# Reading a Two-Helix Binder Against a DinB-like Target

The target is a DinB-like domain-containing protein from Candidatus Rokubacteria bacterium, and the binder is a 63-residue minibinder.

Target sequence: MDAAQFFMLRYEPLHATMTDRLVGDLSDAQLRARPHGQNSIAWLLWHVARAEDIGINRFAMDGREVFDEGGWATRLVTGRREVGTAMTSDEVSDLTTRVSLPALRAYWGAVGQRTVDIIRAYDATEWDKVVDPGRIHRVVRDEGGFGPHVNTQGVESYYAGMTRGWAFAQLALTHTWGHFFEGNVVRSLLGCP

Starting design: MTEEEVMKVKERVVKEGRKFFKPDNKEFKKENKDDPDLVKMYKDGFESSMDYILHGKNYKDIH

Predicted structure:
């Protein structure tokens, strides 16, 4: 099984798990809560959606982000675009307070649909190509896409030499799993089932 | 809630996460058998995420 088939079989269940088991039927107050200074579930959803959008659309595809094509900067109302790696606690709280929760759910769905469409149409031989270092440099350093506090050299070094499939898998599968379980810590601290 | 109680919650979530996470699928047909290297990568990435939950930011995984 090639890398594209491997990730496609695992992606849709994970996207659904984020929607149904992390976000679920939580109230707006529960989605914005920060028990013991943890990241809010709203912030976690922003964070994974932004990381996936970059991973598939900028690193794997060298195309436009869903964020830009759909005018999501205006619709999400955060005044931000960064993935949010290394955000301060105050920045996490600011994003959590500002974000439109209906728009955030819609953005997550739009990112999910784009990812599925790209995975189903993606040429298997393209998945094995190394991500062009210029894409990584442009997003991470020139555009500050991960945020102002991230170790940009470290992030560039981490993705250097990765194939498109591996960079996507990191940003859309393993990263998302990690934050799904981080969100389960938050749910448990809130007393949610 | 104390920091110790928060850590116990994190440990419980990680333990349940390991039970929930299915890195391979034994029901795959022979012609669709997972590549062992991809399964290993996926499993290693999952474990790195669990380490992040327990011990804070892991630069390698850019959390």
């Amino acid at each position: 099984m090639d890398a594209a088939q491997f990730f496609m079989l695992r992606y849709e269940p994970l996207h659904a798990t984020m929607t149904d088991r992390l976000v679920g039927d939580l109230s707006d107050a529960q989605l914005r809560a920060r028990p013991h200074g943890q990241n809010s579930i709203a912030w976690l959803l922003w964070h994974v959606a932004r990381a996936e959008d970059i991973g598939i659309n900028r690193f794997a595809m060298d195309g436009r982000e869903v964020f830009d094509e759909g005018g999501w900067a205006t619709r999400l109302v955060t005044g931000r675009r960064e993935v949010g790696t290394a955000m301060t606690s105050d920045e996490v709280s600011d994003l959590t307070t500002r974000v439109s929760l209906p728009a955030l759910r819609a953005y997550w769905g739009a990112v999910g649909q784009r990812t599925v469409d790209i995975i189903r149409a993606y040429d298997a031989t393209e998945w094995d190509k190394v991500v062009d270092p210029g894409r990584i440099h442009r997003v991470v350093r020139d555009e500050g896409g991960f945020g102002p506090h991230v170790n940009t050299q470290g992030v560039e070094s981490y993705y250097a030499g990765m194939t498109r499939g591996w960079a996507f898998a990191q940003l859309a599968l393993t990263h998302t799993w990690g934050h799904f379980f981080e969100g389960n810590v938050v749910r448990s601290l809130l007393g949610c089932p | 809630m104390t920091e110790e109680e928060v850590m116990k919650v994190k440990e419980r979530v990680v333990k349940e996460g390991r039970k929930f996470f299915k890195p391979d699928n034994k029901e795959f047909k022979k012609e669709n058998k997972d590549d062992p290297d991809l399964v290993k990568m996926y499993k290693d990435g999952f474990e790195s995420s669990m380490d992040y939950i327990l011990h804070g930011k892991n630069y390698k995984d850019i959390h």

Structures and outcomes alike are computed, not measured: what each mutation does is inferred from how a structure prediction model rates the interface. Whether any of these designs binds in reality is unknown.

## The site

The binder lays two helices and its chain ends across several target helices. Much of the surface is greasy and aromatic: target Phe6, Trp166, Trp177, Phe181 and Leu189. Target Arg10 adds a positive charge, target Asp128 a negative one, and the stretch from target Gly154 to Tyr158 faces the binder's C-terminal loop. In the starting design, binder Val6, Val9 and Val13 on helix 1 cover target Val185 and its neighbors, while Leu38, Met41, Tyr42 and Ile53 on helix 2 reach the aromatic residues.

## Helix 1 and the start of helix 2

The first mutant is Gly17Ala + Phe28Tyr + Leu38Val. On helix 1, Gly17 only grazes target Phe181 and Phe28 sits against target Leu9. Leu38, on helix 2, covers target Ala3, Phe6 and Trp166. Predicted binding strength for this variant seems higher than for the starting design, so all three mutations carry forward. Ala17 now rests properly on target Phe181, Tyr28 moves to target Phe6, and Val38 touches Ala3, Phe6, Trp127 and Gly165. Binder Asp34 loses its salt bridge with target Arg10. The added methyl at position 17 probably helps fill space, but the three changes cannot be separated.

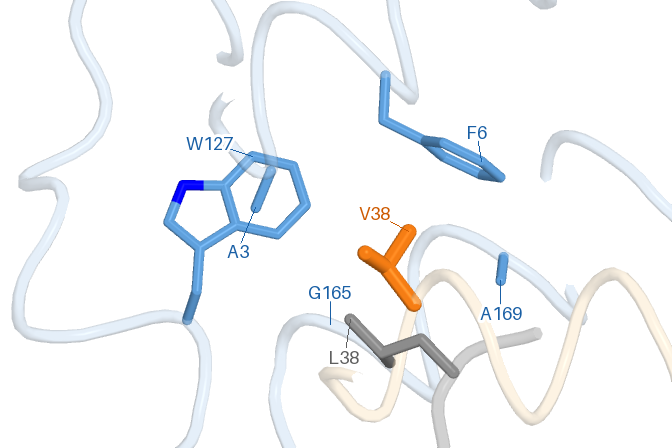
Leu38Val with target Ala3, Phe6, Trp127, Gly165 and Ala169; the old side chain is gray, the new one orange and the target's residues blue. Here and below, any dashes link polar atoms that lie close in one sampled model; a bond that most other predictions lack is treated as absent in the text.

The mutant Lys8Glu + Pro23Lys changes two helix 1 residues that have no steady contact with the target. It seems that this variant is predicted to bind more strongly than the best design so far, and both mutations are kept. Neither new side chain reaches the target, though binder Asp61 gains contact with target Thr85 and Asn151. The contacts do not explain the gain; since proline fits poorly within a helix, its removal may steady helix 1.

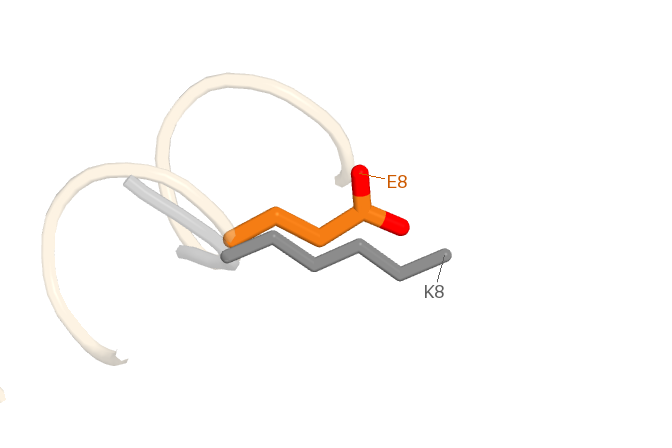
Lys8Glu on helix 1, with no target residue close enough to be drawn.

## The C-terminal loop and the end of helix 2

In Tyr28Met + Lys60Leu, Tyr28 starts out touching target Met1, Phe6 and Arg10, with a hydrogen bond to Arg10. Lys60, in the C-terminal loop, lies against target Gly154 and Tyr158, hydrogen-bonds to Ser157 and pairs backbone to backbone with Val155. Benchmarked against the best design so far, the variant ranks lower for predicted binding, and neither mutation is kept. Met28 still covers Phe6 and Arg10, but Leu60 keeps only Tyr158. The likely reason is lost polar contact, as neither new side chain can hydrogen-bond as the old one did.

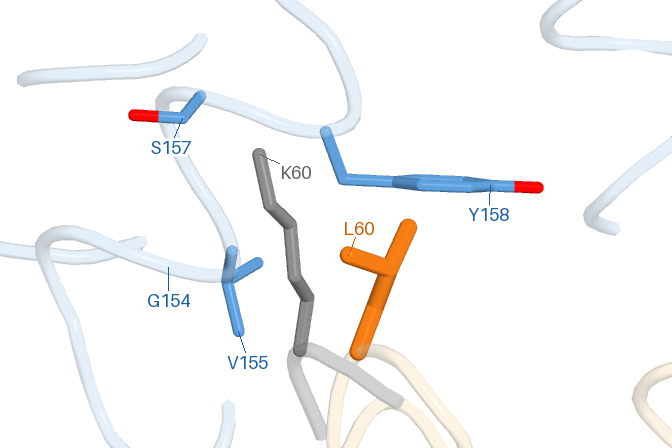
Lys60Leu with target Gly154, Val155, Ser157 and Tyr158.

The mutant Pro36His + Ile53Arg + Asp61Thr alters both ends of helix 2 and the loop beyond. Pro36 touches target Ala3; Ile53 covers target Phe181 and Glu182; Asp61 contacts target Thr85, Val150 and Asn151, and its side chain hydrogen-bonds to the backbone of Asn151. Predicted binding strength for the variant seems much lower than for the best design so far, which stays unchanged. His36 gains a hydrogen bond to target Asp128, and Arg53 one to target His179, but Arg53 leaves Phe181 and Thr61 touches nothing steadily. A charged side chain probably replaces the greasy Ile53 poorly beside Phe181.

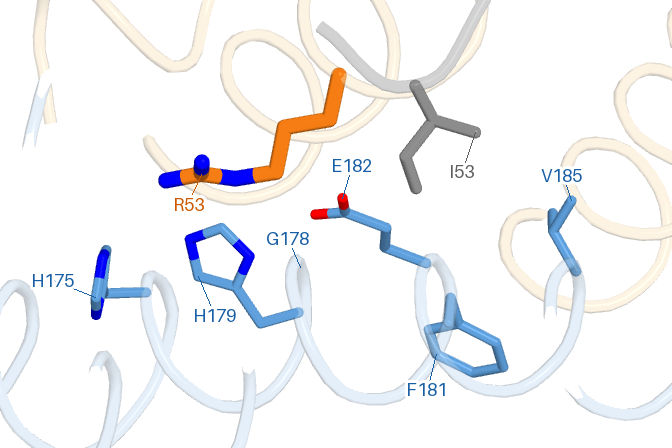
Ile53Arg with target His175, Gly178, His179, Phe181, Glu182 and Val185.

Asp37Val + Ile53Tyr returns to helix 2. Asp37 touches target Thr163 and Trp166, hydrogen-bonds to Thr163, and bonds through its backbone to target Asp128, despite the like charge there. Ile53 again covers target Phe181 and Glu182. It seems that this variant is predicted to bind far less strongly than the best design so far, and it is dropped. Val37 only brushes its old neighbors, and Tyr53 keeps Glu182 but not Phe181. Tyrosine's bulk may suit this spot less well than isoleucine.

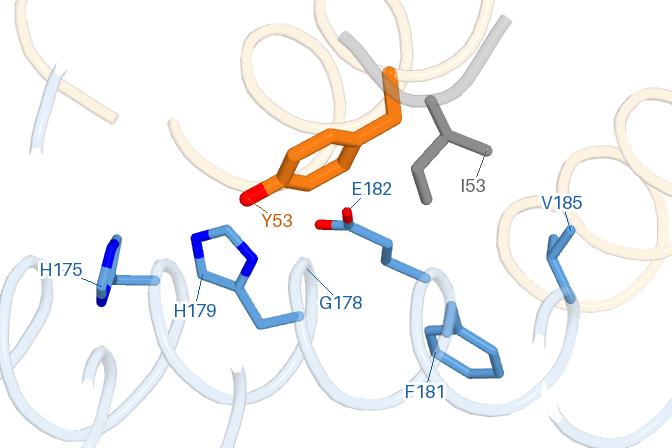
Ile53Tyr with target His175, Gly178, His179, Phe181, Glu182 and Val185.

## Along both helices

Met41Leu + Ser49Thr makes two conservative changes on helix 2. Met41 covers target Trp166, Ala169 and Gln170, while Ser49 lightly touches target Thr174 and Gly178. Benchmarked against the best design so far, the variant ranks lower for predicted binding, and the design stays as it was. Leu41 keeps all three neighbors and Thr49 settles on Gly178, but the whole pose shifts and binder Asp37 loses target Thr163. Local contacts do not show why.

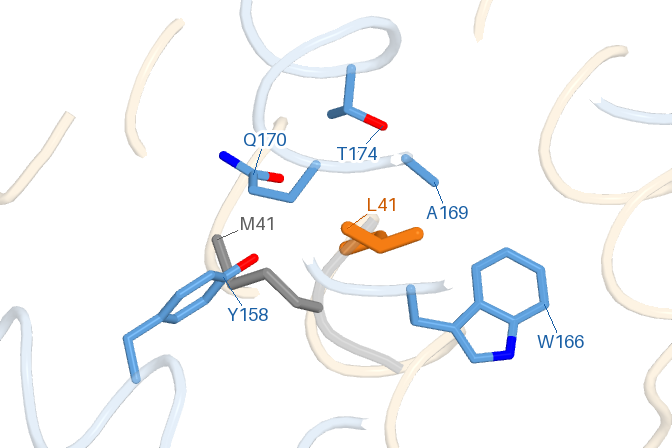
Met41Leu with target Tyr158, Trp166, Ala169, Gln170 and Thr174.

The mutant Lys10Ala + Asp24Ser + Tyr28Leu + Asp37Glu spans both helices. Lys10 rests on target Val185, Asp24 forms a salt bridge with target Arg10, Tyr28 touches Met1, Phe6 and Arg10, and Asp37 keeps its contacts at Asp128, Thr163 and Trp166. Predicted binding strength for the variant seems much lower than for the best design so far, and none of the four is kept. The model no longer places the binder with confidence, so its new contacts cannot be read. Losing the negative charge opposite Arg10 may contribute.

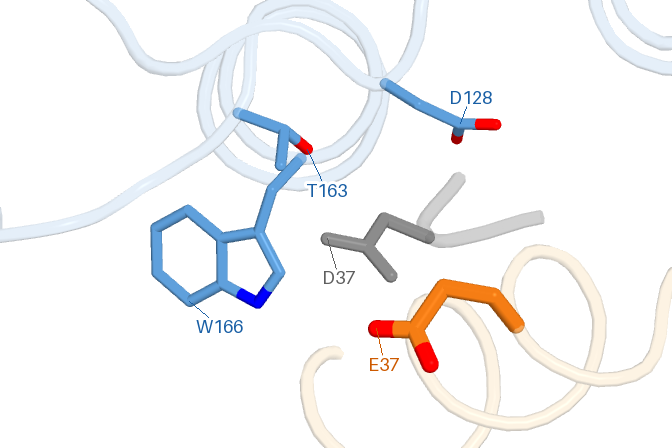
Asp37Glu with target Asp128, Thr163 and Trp166.

Phe21Lys + Ser49Lys adds two positive charges. Phe21, on helix 1, has no steady target contact, and Ser49 only brushes target Thr174 and Gly178. It seems that the variant is predicted to bind about as strongly as the best design so far, which remains the reference. Lys21 also touches nothing, while Lys49 lies more firmly on Thr174 and Gly178. Position 49 probably sits near enough to the edge for a long, polar side chain to fit.

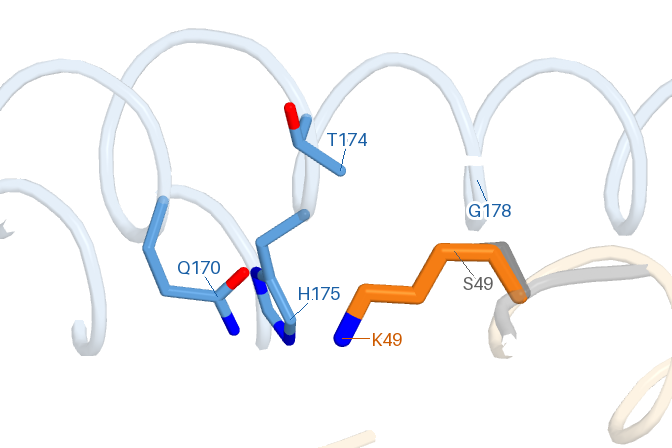
Ser49Lys with target Gln170, Thr174, His175 and Gly178.

## The Arg10 corner and the C-terminal loop

In Asn25Phe + Lys30Glu + Val38Leu + Glu47Asn, only Val38 touches the target, covering Ala3, Phe6, Phe7, Trp127, Gly165 and Ala169. Benchmarked against the best design so far, the variant ranks higher for predicted binding, and all four mutations carry forward. Leu38 now rests on target Trp166 alone, and the other three still touch nothing. Elsewhere, binder Glu27 gains a salt bridge with target Arg10, and Asp24 adds a backbone hydrogen bond to it. Better charge pairing at Arg10 may underlie the gain, though no single mutation can claim it.

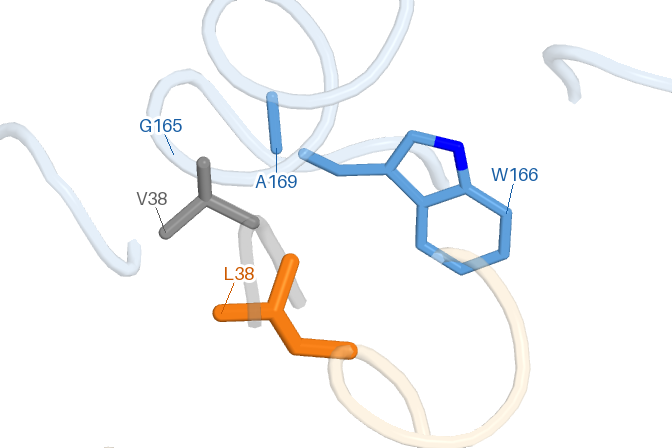
Val38Leu with target Gly165, Trp166 and Ala169.

Asp24Gly + Ile53Met + Tyr59Thr starts from three contacting residues: Asp24 holds target Arg10, Ile53 covers target Phe181 and Glu182, and Tyr59, in the C-terminal loop, rests on target Tyr158. Predicted binding strength for the variant seems much lower than for the best design so far, so it is set aside. Met53 keeps both neighbors, but Gly24 and Thr59 touch nothing steadily. The loss of Asp24's charge and Tyr59's aromatic ring is the likelier cause.

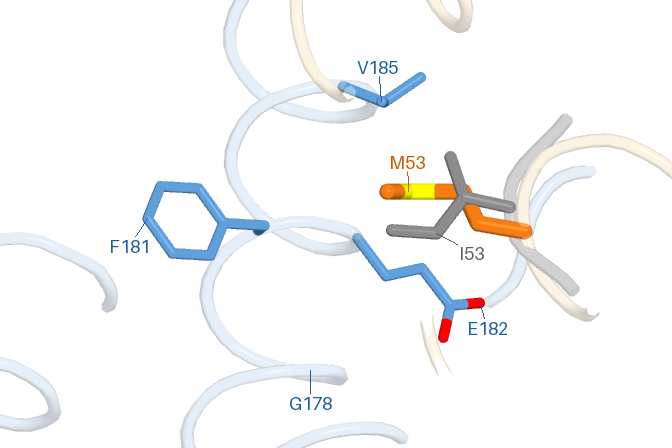
Ile53Met with target Gly178, Phe181, Glu182 and Val185.

In Lys10Thr + Glu27Met + Met41Tyr + Lys60Gln, Lys10 touches target Val185, Glu27 pairs with target Arg10, Met41 covers Trp166, Ala169 and Gln170, and Lys60 holds the Gly154 to Tyr158 stretch. It seems that the variant is predicted to bind far less strongly than the best design so far, which is retained. Thr10 keeps Val185, but Met27 only grazes Arg10, Tyr41 keeps just Trp166, and Gln60 swings to a faint touch on target Thr85 and Ala86. Uncharged Met27 cannot form the salt bridge, a plausible part of the loss.

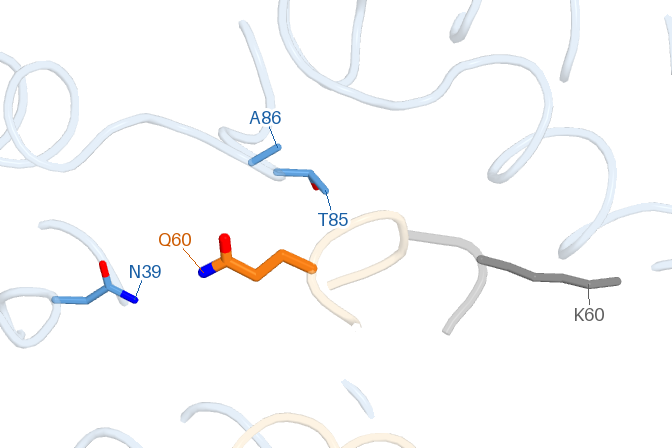
Lys60Gln with target Asn39, Thr85 and Ala86.

Asn32Ile + Lys60Met pairs the end of helix 1 with the loop. Asn32 barely meets target Phe6; Lys60 has the contacts just described, including its hydrogen bond to Ser157. Benchmarked against the best design so far, the variant ranks far lower for predicted binding, and it is not kept. Ile32 covers Phe6, and Met60 keeps Gly154, Tyr158 and the backbone pairing with Val155, but not the Ser157 bond. Binder Glu27 also loses its salt bridge with Arg10. These lost polar contacts probably outweigh the added greasy one.

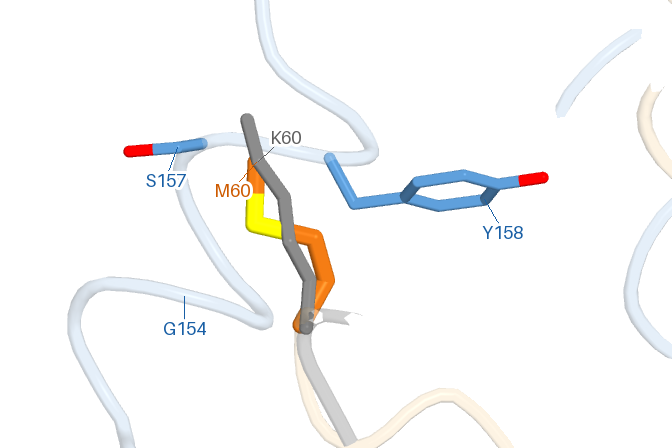
Lys60Met with target Gly154, Ser157 and Tyr158.

## The N-terminus and the helix faces

Met1Leu + Phe20Leu swaps one greasy residue for another at two sites. Met1 sits on target Leu189, and Phe20, on helix 1, covers target Trp177 and Phe181. Predicted binding strength for the variant seems level with that of the best design so far, which stays in place. Leu1 trades its packing for a backbone hydrogen bond to target His36, and Leu20 keeps Phe181 but not Trp177. Similar greasy character probably explains the tolerance.

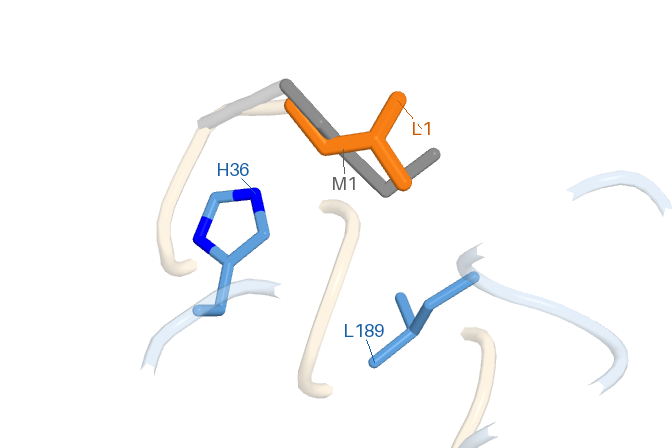
Met1Leu with target His36 and Leu189.

In Glu27Arg + Tyr28His + Phe46Leu, Glu27 pairs with target Arg10, Tyr28 covers Phe6 and Arg10, and Phe46, on helix 2, grazes Phe181. It seems that the variant is predicted to bind less strongly than the best design so far, and nothing is carried forward. Arg27 finds no steady contact, His28 trades Phe6 for Leu9, and Leu46 gains Thr174 and Trp177. Arg27 likely suffers from facing a target residue of the same charge.

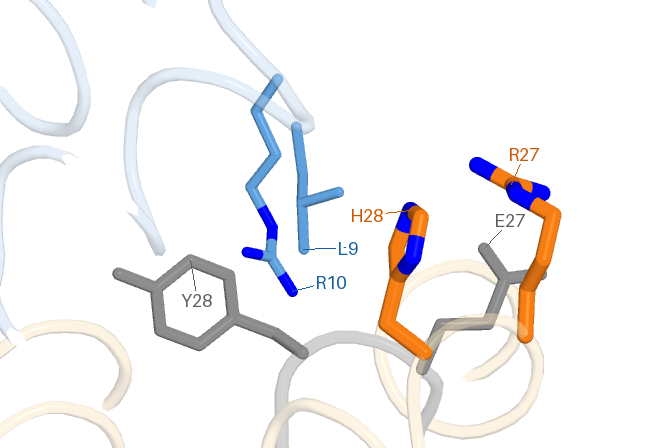
Tyr28His and Glu27Arg with target Leu9 and Arg10.

Tyr28Leu + Asp37Ala + Leu38Ser + Tyr52His touches both helices. Tyr28 covers target Phe6 and Arg10, Asp37 grazes Trp166, Leu38 rests on Trp166, and Tyr52 brushes Asn39, His179 and Glu182. Benchmarked against the best design so far, the variant ranks lower for predicted binding, and the design is unchanged. Leu28 moves from Arg10 to Trp166, Ala37 touches nothing, and Ser38 and His52 gain hydrogen bonds to Trp166 and Glu182. Smaller, more polar Ser38 probably covers the aromatic ring less well.

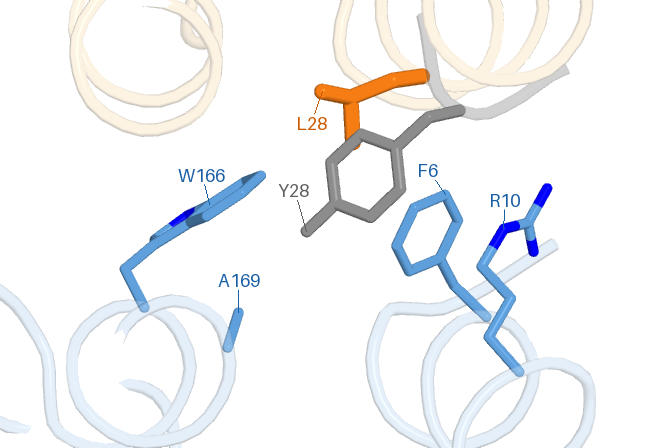
Tyr28Leu with target Phe6, Arg10, Trp166 and Ala169.

## The whole interface

The overall best is the design that emerges with Asn25Phe + Lys30Glu + Val38Leu + Glu47Asn. It is predicted to bind far more strongly than the starting design. Position 38 ends as the leucine it began with.

Final design: MTEEEVMEVKERVVKEARKFFKKDFKEYKEENKDDPDLVKMYKDGFNSSMDYILHGKNYKDIH

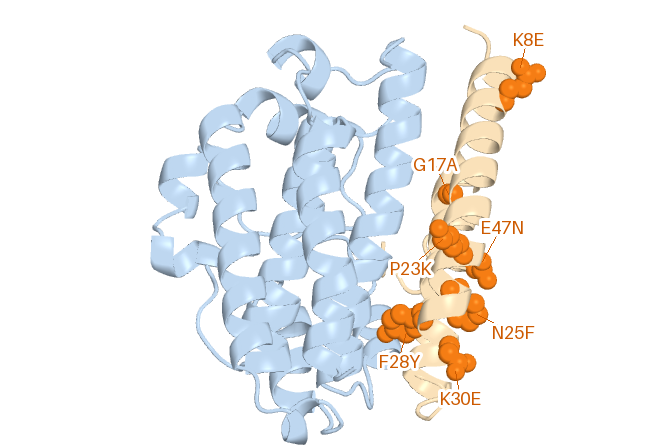
The whole final complex, with the target pale blue, the binder pale orange and the side chains that differ from the start as orange spheres.

## What this target wants from a binder

The predictions favor a greasy core with charges placed around it. At position 53, isoleucine over target Phe181 and Glu182 is the safest choice: arginine, tyrosine and methionine all appear in much weaker variants, though never alone. Met41 over Trp166 is also best left, and position 38 suits leucine or valine better than serine. Leucine is tolerated at positions 1 and 20, at least when both change together.

Near target Arg10, the predictions favor acids at positions 24 and 27 and tyrosine at 28. Avoid neutral or positive replacements for the acids. In the C-terminal loop, keep Lys60, whose leucine, glutamine and methionine replacements all come in weaker variants; Tyr59 and Asp61 also look worth keeping, on thinner evidence. Asp37 is best left alone too, even though it sits near target Asp128 and its contacts thin out in the final design.

Finally, contact counts are not everything. Several mutations in the improved variants never touch the target, and some variants that gain contacts are still predicted to bind less well. Because every mutant combines changes, these are preferences to test one at a time.